The binder covers a surface of a cysteine hydrolase from Gammaproteobacteria made of helices and neighbouring loops. The helices offer mostly nonpolar side chains, while the loops mix nonpolar, polar and charged ones. The binder is a 65-residue minibinder that lays its strands and loops across both.

Target sequence: MASNKALVIIDVQNDYFPGGALPLWNVNATLQNILKVAEQAKQRQMPIILVQHVVDPTKQVSDIFNQGSYGVAIHPTLLEAAPNATVVTKTRADAFWETDLTEVLTRFGVSELLLCGMQTQNCVGLTGISKSVKAYKVTLLADCMTAETQHVHLFALGGFGALVPIVNSQLIFD

Starting binder: DRKIINFVLEIDDDAVLIAMFFDDGIVQILYSSYGHIKFFSLKWDSTDKEEFRELAEKFFEDYER

In silico complex, binder last:
Amino acid sequence: MASNKALVIIDVQNDYFPGGALPLWNVNATLQNILKVAEQAKQRQMPIILVQHVVDPTKQVSDIFNQGSYGVAIHPTLLEAAPNATVVTKTRADAFWETDLTEVLTRFGVSELLLCGMQTQNCVGLTGISKSVKAYKVTLLADCMTAETQHVHLFALGGFGALVPIVNSQLIFD
Amino acid sequence: DRKIINFVLEIDDDAVLIAMFFDDGIVQILYSSYGHIKFFSLKWDSTDKEEFRELAEKFFEDYER
Repeated sequence: MASNKALVIIDVQNDYFPGGALPLWNVNATLQNILKVAEQAKQRQMPIILVQHVVDPTKQVSDIFNQGSYGVAIHPTLLEAAPNATVVTKTRADAFWETDLTEVLTRFGVSELLLCGMQTQNCVGLTGISKSVKAYKVTLLADCMTAETQHVHLFALGGFGALVPIVNSQLIFD
Repeated sequence: DRKIINFVLEIDDDAVLIAMFFDDGIVQILYSSYGHIKFFSLKWDSTDKEEFRELAEKFFEDYER
């Protein structure tokens, strides 16, 4: 049966990688897993949305994702792998908060969301439990997520897993 | 090893606090606000979620600056 699923890839941006302001644990391996599921999504004509966090430095002090910086850019390997993906810009952890995400998802006609990206305990987790996801069946892809350390990542999976289904991507893309 | 017997998840805007209660009386706590993470353990002799929620609110106030 054809799926009405969208793959939502959150905050895969240069500041989280080596050479950025806040490199994450296991981030390159996580990127490889994200690239694999993005390719599988493309093969299934599953919409891919890239969420980009952007900080206006005139309004907020932040070490990461400052507008106009190298760090705010979506990782170029991901852009190359998903060249037709819709990009949604956000300023808060919840990717629905004052963004086009609902409008984009409605335009695609999806009823299910597969969430991945970084960081597990913040933008991904908080988006997964947003009041705005009540219209959707939401699943988090554990092997496509990461945080500053393995302990933070695993701990966040334990906490959010009580509220939202969390699976490895192979369960979805066998 | 130790078993998780309870958990608390509290959210304030972009900040999240997750507390994991273990059967040996240890609570592991993750606090995360955008760009700011604390992860630590403490002894907690109650699994009363309301008592912990009150602690979490004070925790958020201390880190909102």

All structures and binding effects here are computed predictions, plausible but unmeasured. Every change is made in the binder, and each trial is compared with the current lead, initially the starting design.

## Trial 1: F7L

Q: What does F7L do in the binder's first strand?

A: It ranks worse. F7 rests against target A162, and with leucine the binder cannot be placed reliably. A broad ring may cover this small helical residue better.

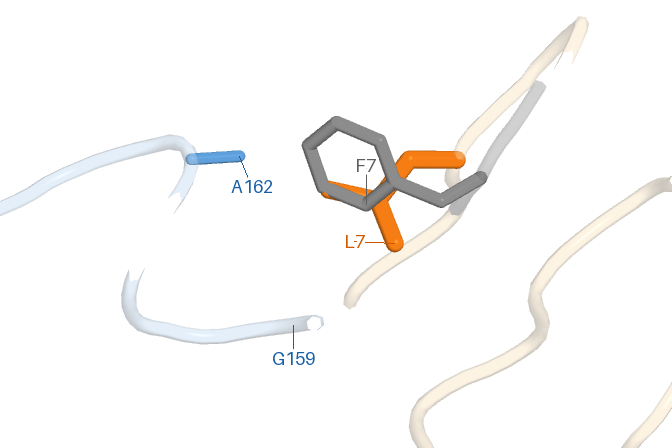
F7L near target G159 and A162, with the old side chain gray, the new one orange and target residues blue. The close-ups each come from a single predicted structure, whose polar contacts are dashed; a bond that most other predictions lack is treated as absent in the text.

## Trial 2: F39L

Q: How does the same swap fare in the fourth strand, as F39L?

A: It is predicted to be tolerated, ranking about level, and is not kept. Leucine touches target H151 and F155 just as phenylalanine does, so another nonpolar group seems adequate in this design.

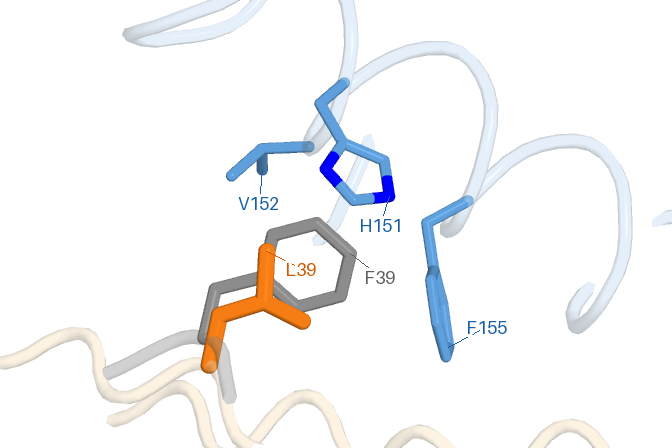
F39L beside target H151, V152 and F155.

## Trial 3: Q28E

Q: What happens when Q28E puts a charge on the third strand?

A: The predicted effect is neutral, and the lead stays. Glutamine and glutamate are similar in shape, and both lie against target F155.

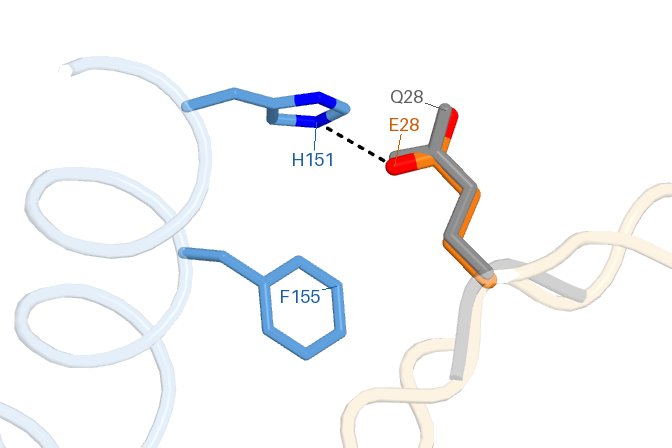
Q28E beside target H151 and F155.

## Trial 4: Y34F

Q: What follows when Y34F removes a hydroxyl from a binder loop?

A: The design ranks better and becomes the current lead. Tyrosine contacts target H53 and I64, while phenylalanine also reaches V55 and F65. Without its polar tip, the ring probably settles more easily into this largely nonpolar patch.

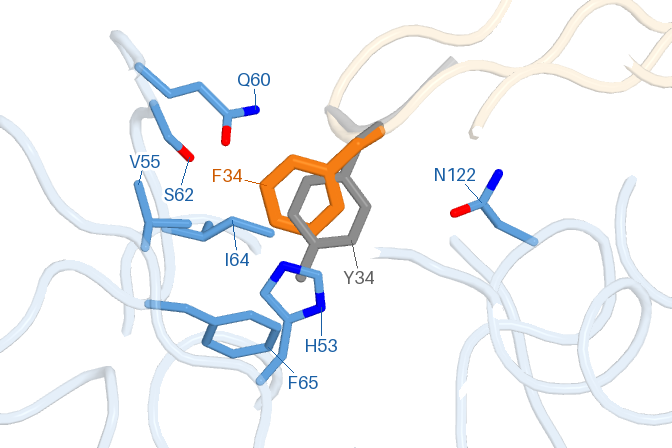
Y34F among target H53, V55, I64 and F65.

## Trial 5: M20R

Q: How does M20R affect the second strand?

A: The predicted effect is negative. Methionine lies across target F155 and G158, but arginine keeps only F155. Binder I18 gains target A156, while binder D14 loses its packing against target A93. A charged tip may suit this flat stretch of helix poorly.

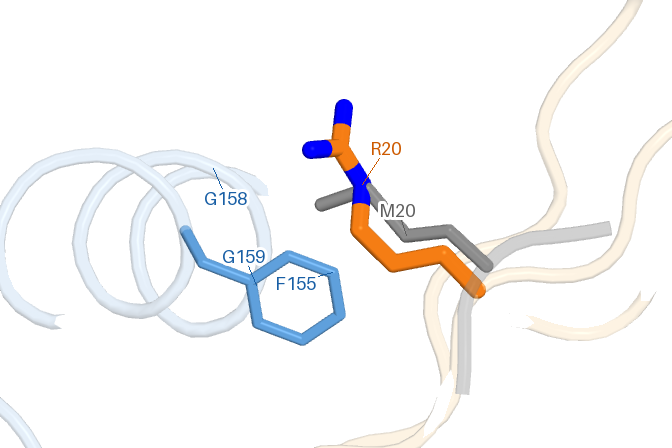
M20R near target F155, G158 and G159.

## Trial 6: I18A

Q: What about I18A, on the same strand?

A: It is predicted to be severely damaging. I18 touches both F155 and F160 of the target, and with alanine no dependable binding arrangement emerges. A methyl group likely leaves a gap beside those rings.

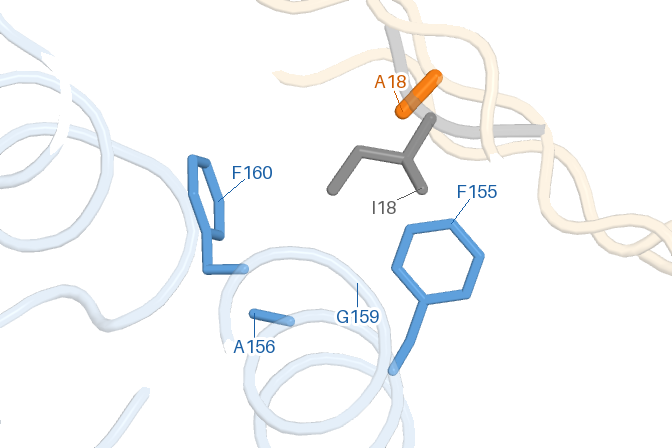
I18A near target F155, A156 and F160.

## Trial 7: F34G

Q: Where does F34G leave the design?

A: It ranks far worse, and the binder's position becomes uncertain. Glycine has no side chain to offer target H53, V55, I64 and F65, and it may also loosen the binder's loop.

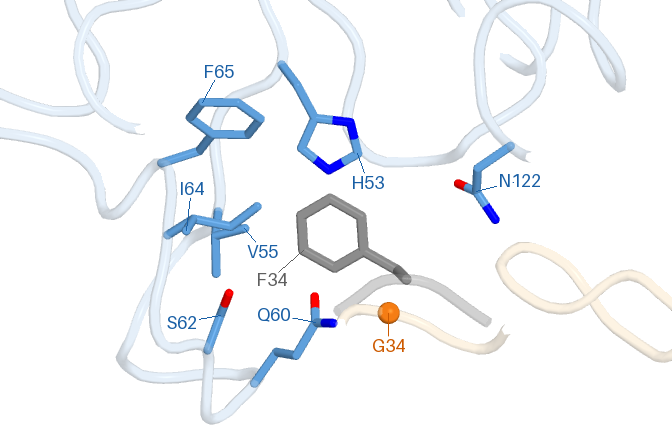
F34G among target H53, V55, I64 and F65.

## Trial 8: F39Q

Q: How does an amide fare in the fourth strand, with F39Q?

A: The predicted effect is strongly negative. Glutamine hydrogen-bonds to target H151 but gives up the packing against H151 and F155. The first strand's contacts shift too: binder V8 meets target G159, F160 and L163, while binder F7, L9 and I11 lose target A162, F160 and L126, respectively. The new bond apparently cannot replace nonpolar contact.

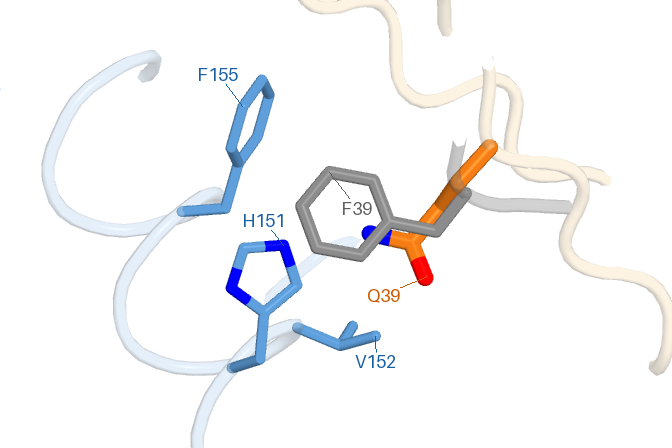
F39Q beside target H151, V152 and F155.

## Trial 9: I18Q

Q: What does I18Q do?

A: It ranks far worse, with no trustworthy placement of the binder. Glutamine has more bulk than alanine, but burying its amide against target F155 and F160 is probably costly. Together, the two variants suggest that this site needs both size and nonpolar character.

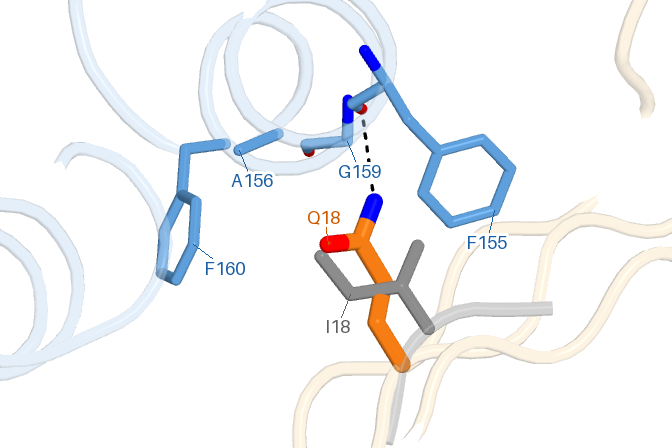
I18Q near target F155, A156 and F160.

## Trial 10: L30A

Q: How does the third strand respond to L30A?

A: The change is predicted to be highly damaging. L30 fits against target Q121, V152 and F155, linking a loop to a helix. Alanine is presumably too short to span them, and the complex is no longer modelled with confidence.

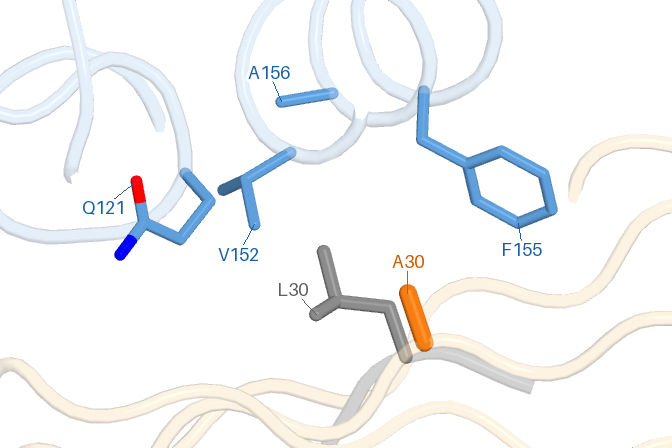
L30A near target Q121, V152 and F155.

## Trial 11: S32Q

Q: What comes of S32Q, further along that strand?

A: The design ranks far worse. In the current lead, S32 only brushes target Q121 and N122, yet glutamine leaves the binder without a clear placement. Such light contacts explain little, though the longer side chain may lack room.

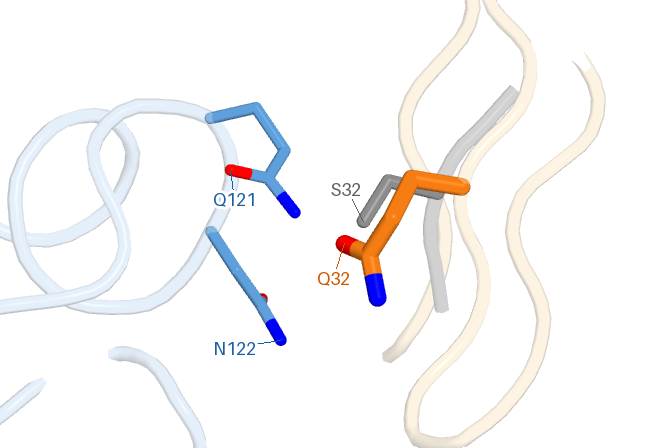
S32Q beside target Q121 and N122.

## Trial 12: F39L

Q: What does F39L do now that the lead carries Y34F?

A: This time it ranks worse. Leucine still touches target H151 and F155, so the contacts do not explain the difference. A swap tolerated in one design need not be tolerated in a close relative.

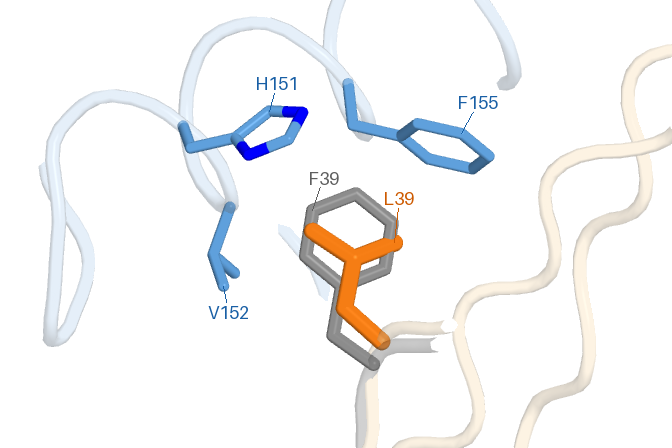
F39L in the current lead, beside target H151, V152 and F155.

## Trial 13: L9F

Q: What is the effect of a larger side chain in the first strand, with L9F?

A: The predicted effect is negative. Leucine contacts target F160 and L163, whereas phenylalanine holds no consistent contact. Binder V8 picks up target G159 and F160, and binder N6 hydrogen-bonds to the target's G158 backbone. Meanwhile, binder F7 and I11 lose target A162 and L126, and binder D13 loses its salt bridge to target R92. The ring may be too bulky, displacing the strand.

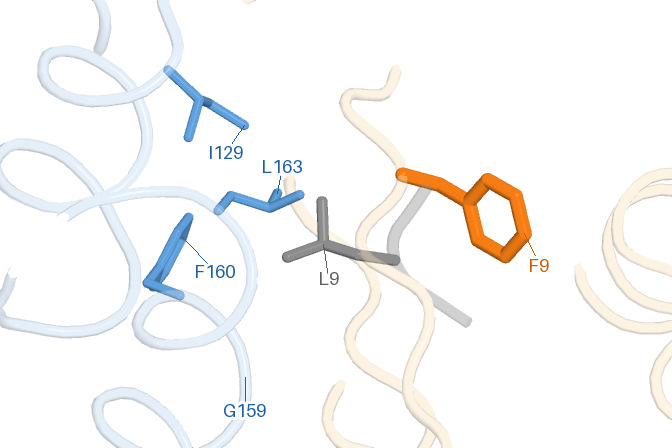
L9F near target I129, F160 and L163.

## Trial 14: I11A, F21K and Q28E

Q: How do I11A, F21K and Q28E fare together?

A: The combination is predicted to be advantageous, and all three enter the current lead. A11 only grazes target L126 and I129, which isoleucine pressed against. Position 21, in the second strand, has no lasting target contact either way, and E28 still lies against target F155.

Nearby, binder D13 gains backbone-to-backbone hydrogen bonds with target A93 and D94, while binder D14 stops packing against A93. A smaller residue at 11 might let this loop settle differently, but no single change can take the credit, and Q28E alone was neutral earlier.

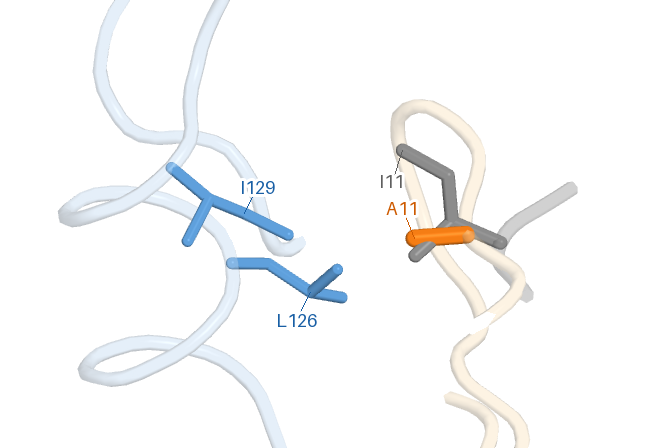
I11A beside target L126 and I129.

## Trial 15: F34K

Q: What happens with F34K?

A: It ranks far worse. Lysine gives up the ring's contacts with target H53, V55, I64 and F65, and merely skims Q60 and N122. Taken with tyrosine and glycine, this suggests that the patch prefers a large, uncharged ring.

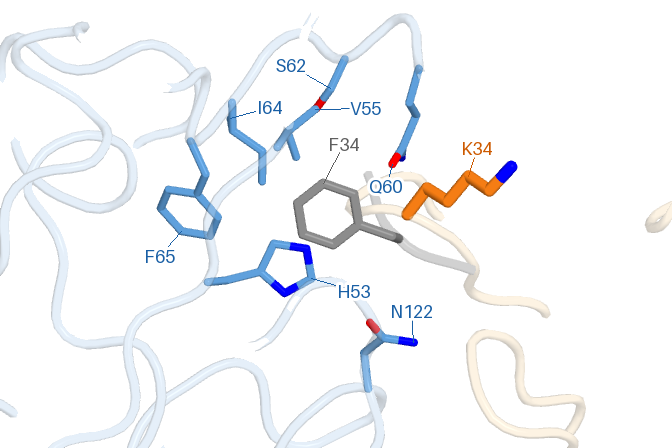
F34K near target H53, Q60, I64, F65 and N122.

## Trial 16: L9N, A15I and L30F

Q: What is the joint effect of L9N, A15I and L30F?

A: The predicted effect is strongly negative, and the binder has no reliable placement. L9N puts a polar group where leucine met target F160 and L163. A15I adds bulk in the second strand, where alanine lightly touched target N122 and L126. L30F may crowd target Q121, V152 and F155. Any of them could be responsible.

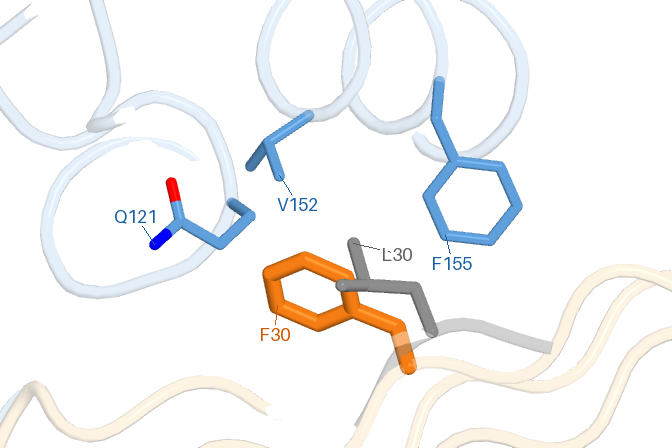
L30F near target Q121, V152 and F155.

## Trial 17: D14G

Q: How does D14G affect the loop after the first strand?

A: It ranks worse. Aspartate lies against target R92 and hydrogen-bonds to the A93 backbone, while glycine keeps only the backbone bond to target N122. Binder D13 also loses its backbone bonds to target A93 and D94, and binder L30 loses target V152. The aspartate probably helps hold the loop in position.

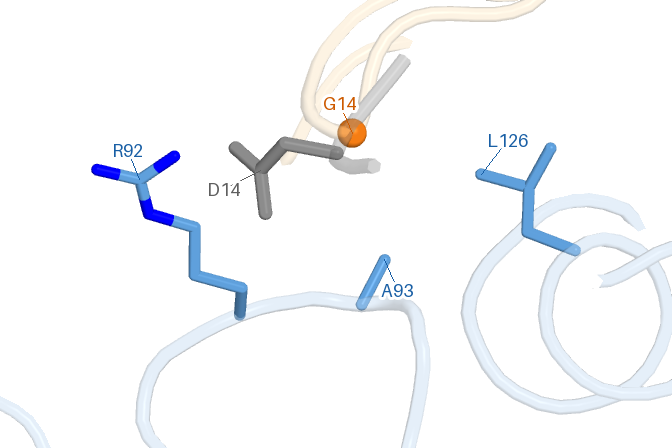
D14G near target R92, A93 and L126.

## Trial 18: L55Y

Q: What does L55Y do in the binder's helix?

A: The predicted effect is positive, and the change is kept. Neither leucine nor tyrosine stays in contact with the target, but binder E28 gains a hydrogen bond to target H151. Any benefit is presumably indirect, and the contacts do not show how it arises.

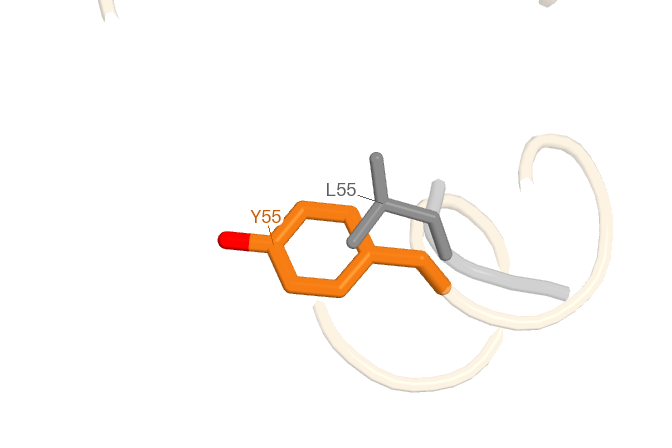
L55Y, with no target residue close enough to be drawn.

## What the target wants

The best design carries I11A, F21K, Q28E, Y34F and L55Y. It ranks far better than the start, and its interface is predicted with confidence.

Final binder: DRKIINFVLEADDDAVLIAMKFDDGIVEILYSSFGHIKFFSLKWDSTDKEEFREYAEKFFEDYER

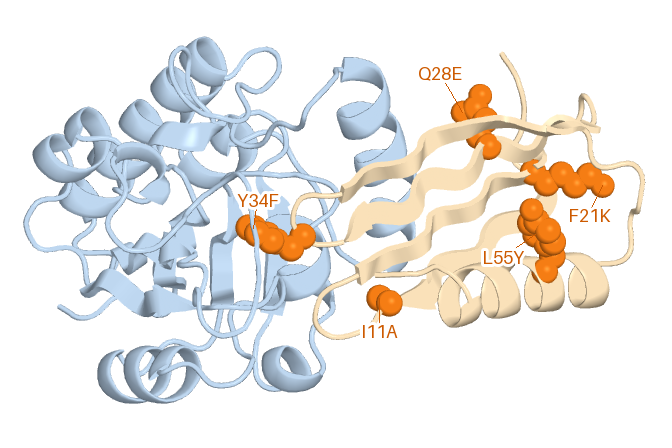
The final complex, with the target pale blue, the binder pale orange and side chains that differ from the start as orange spheres.

The predictions favor well-fitted nonpolar side chains over the target's helical surface around F155 and F160. On the binder, that means isoleucine at 18, leucine at 9 and 30, methionine at 20, and phenylalanine at 7 and 39. Phenylalanine at 34 covers a separate patch formed by target H53, V55, I64 and F65.

The favored polar contacts lie around these patches. Binder D13 and D14 engage the target loop from R92 to D94, the small binder S32 hydrogen-bonds to target Q121, and binder E28 bonds to target H151.

The predictions argue against shrinking 18, 30 or 34, placing polar or charged groups at 18, 20, 34 or 39, enlarging 9 or 32, and stripping the side chain from 14.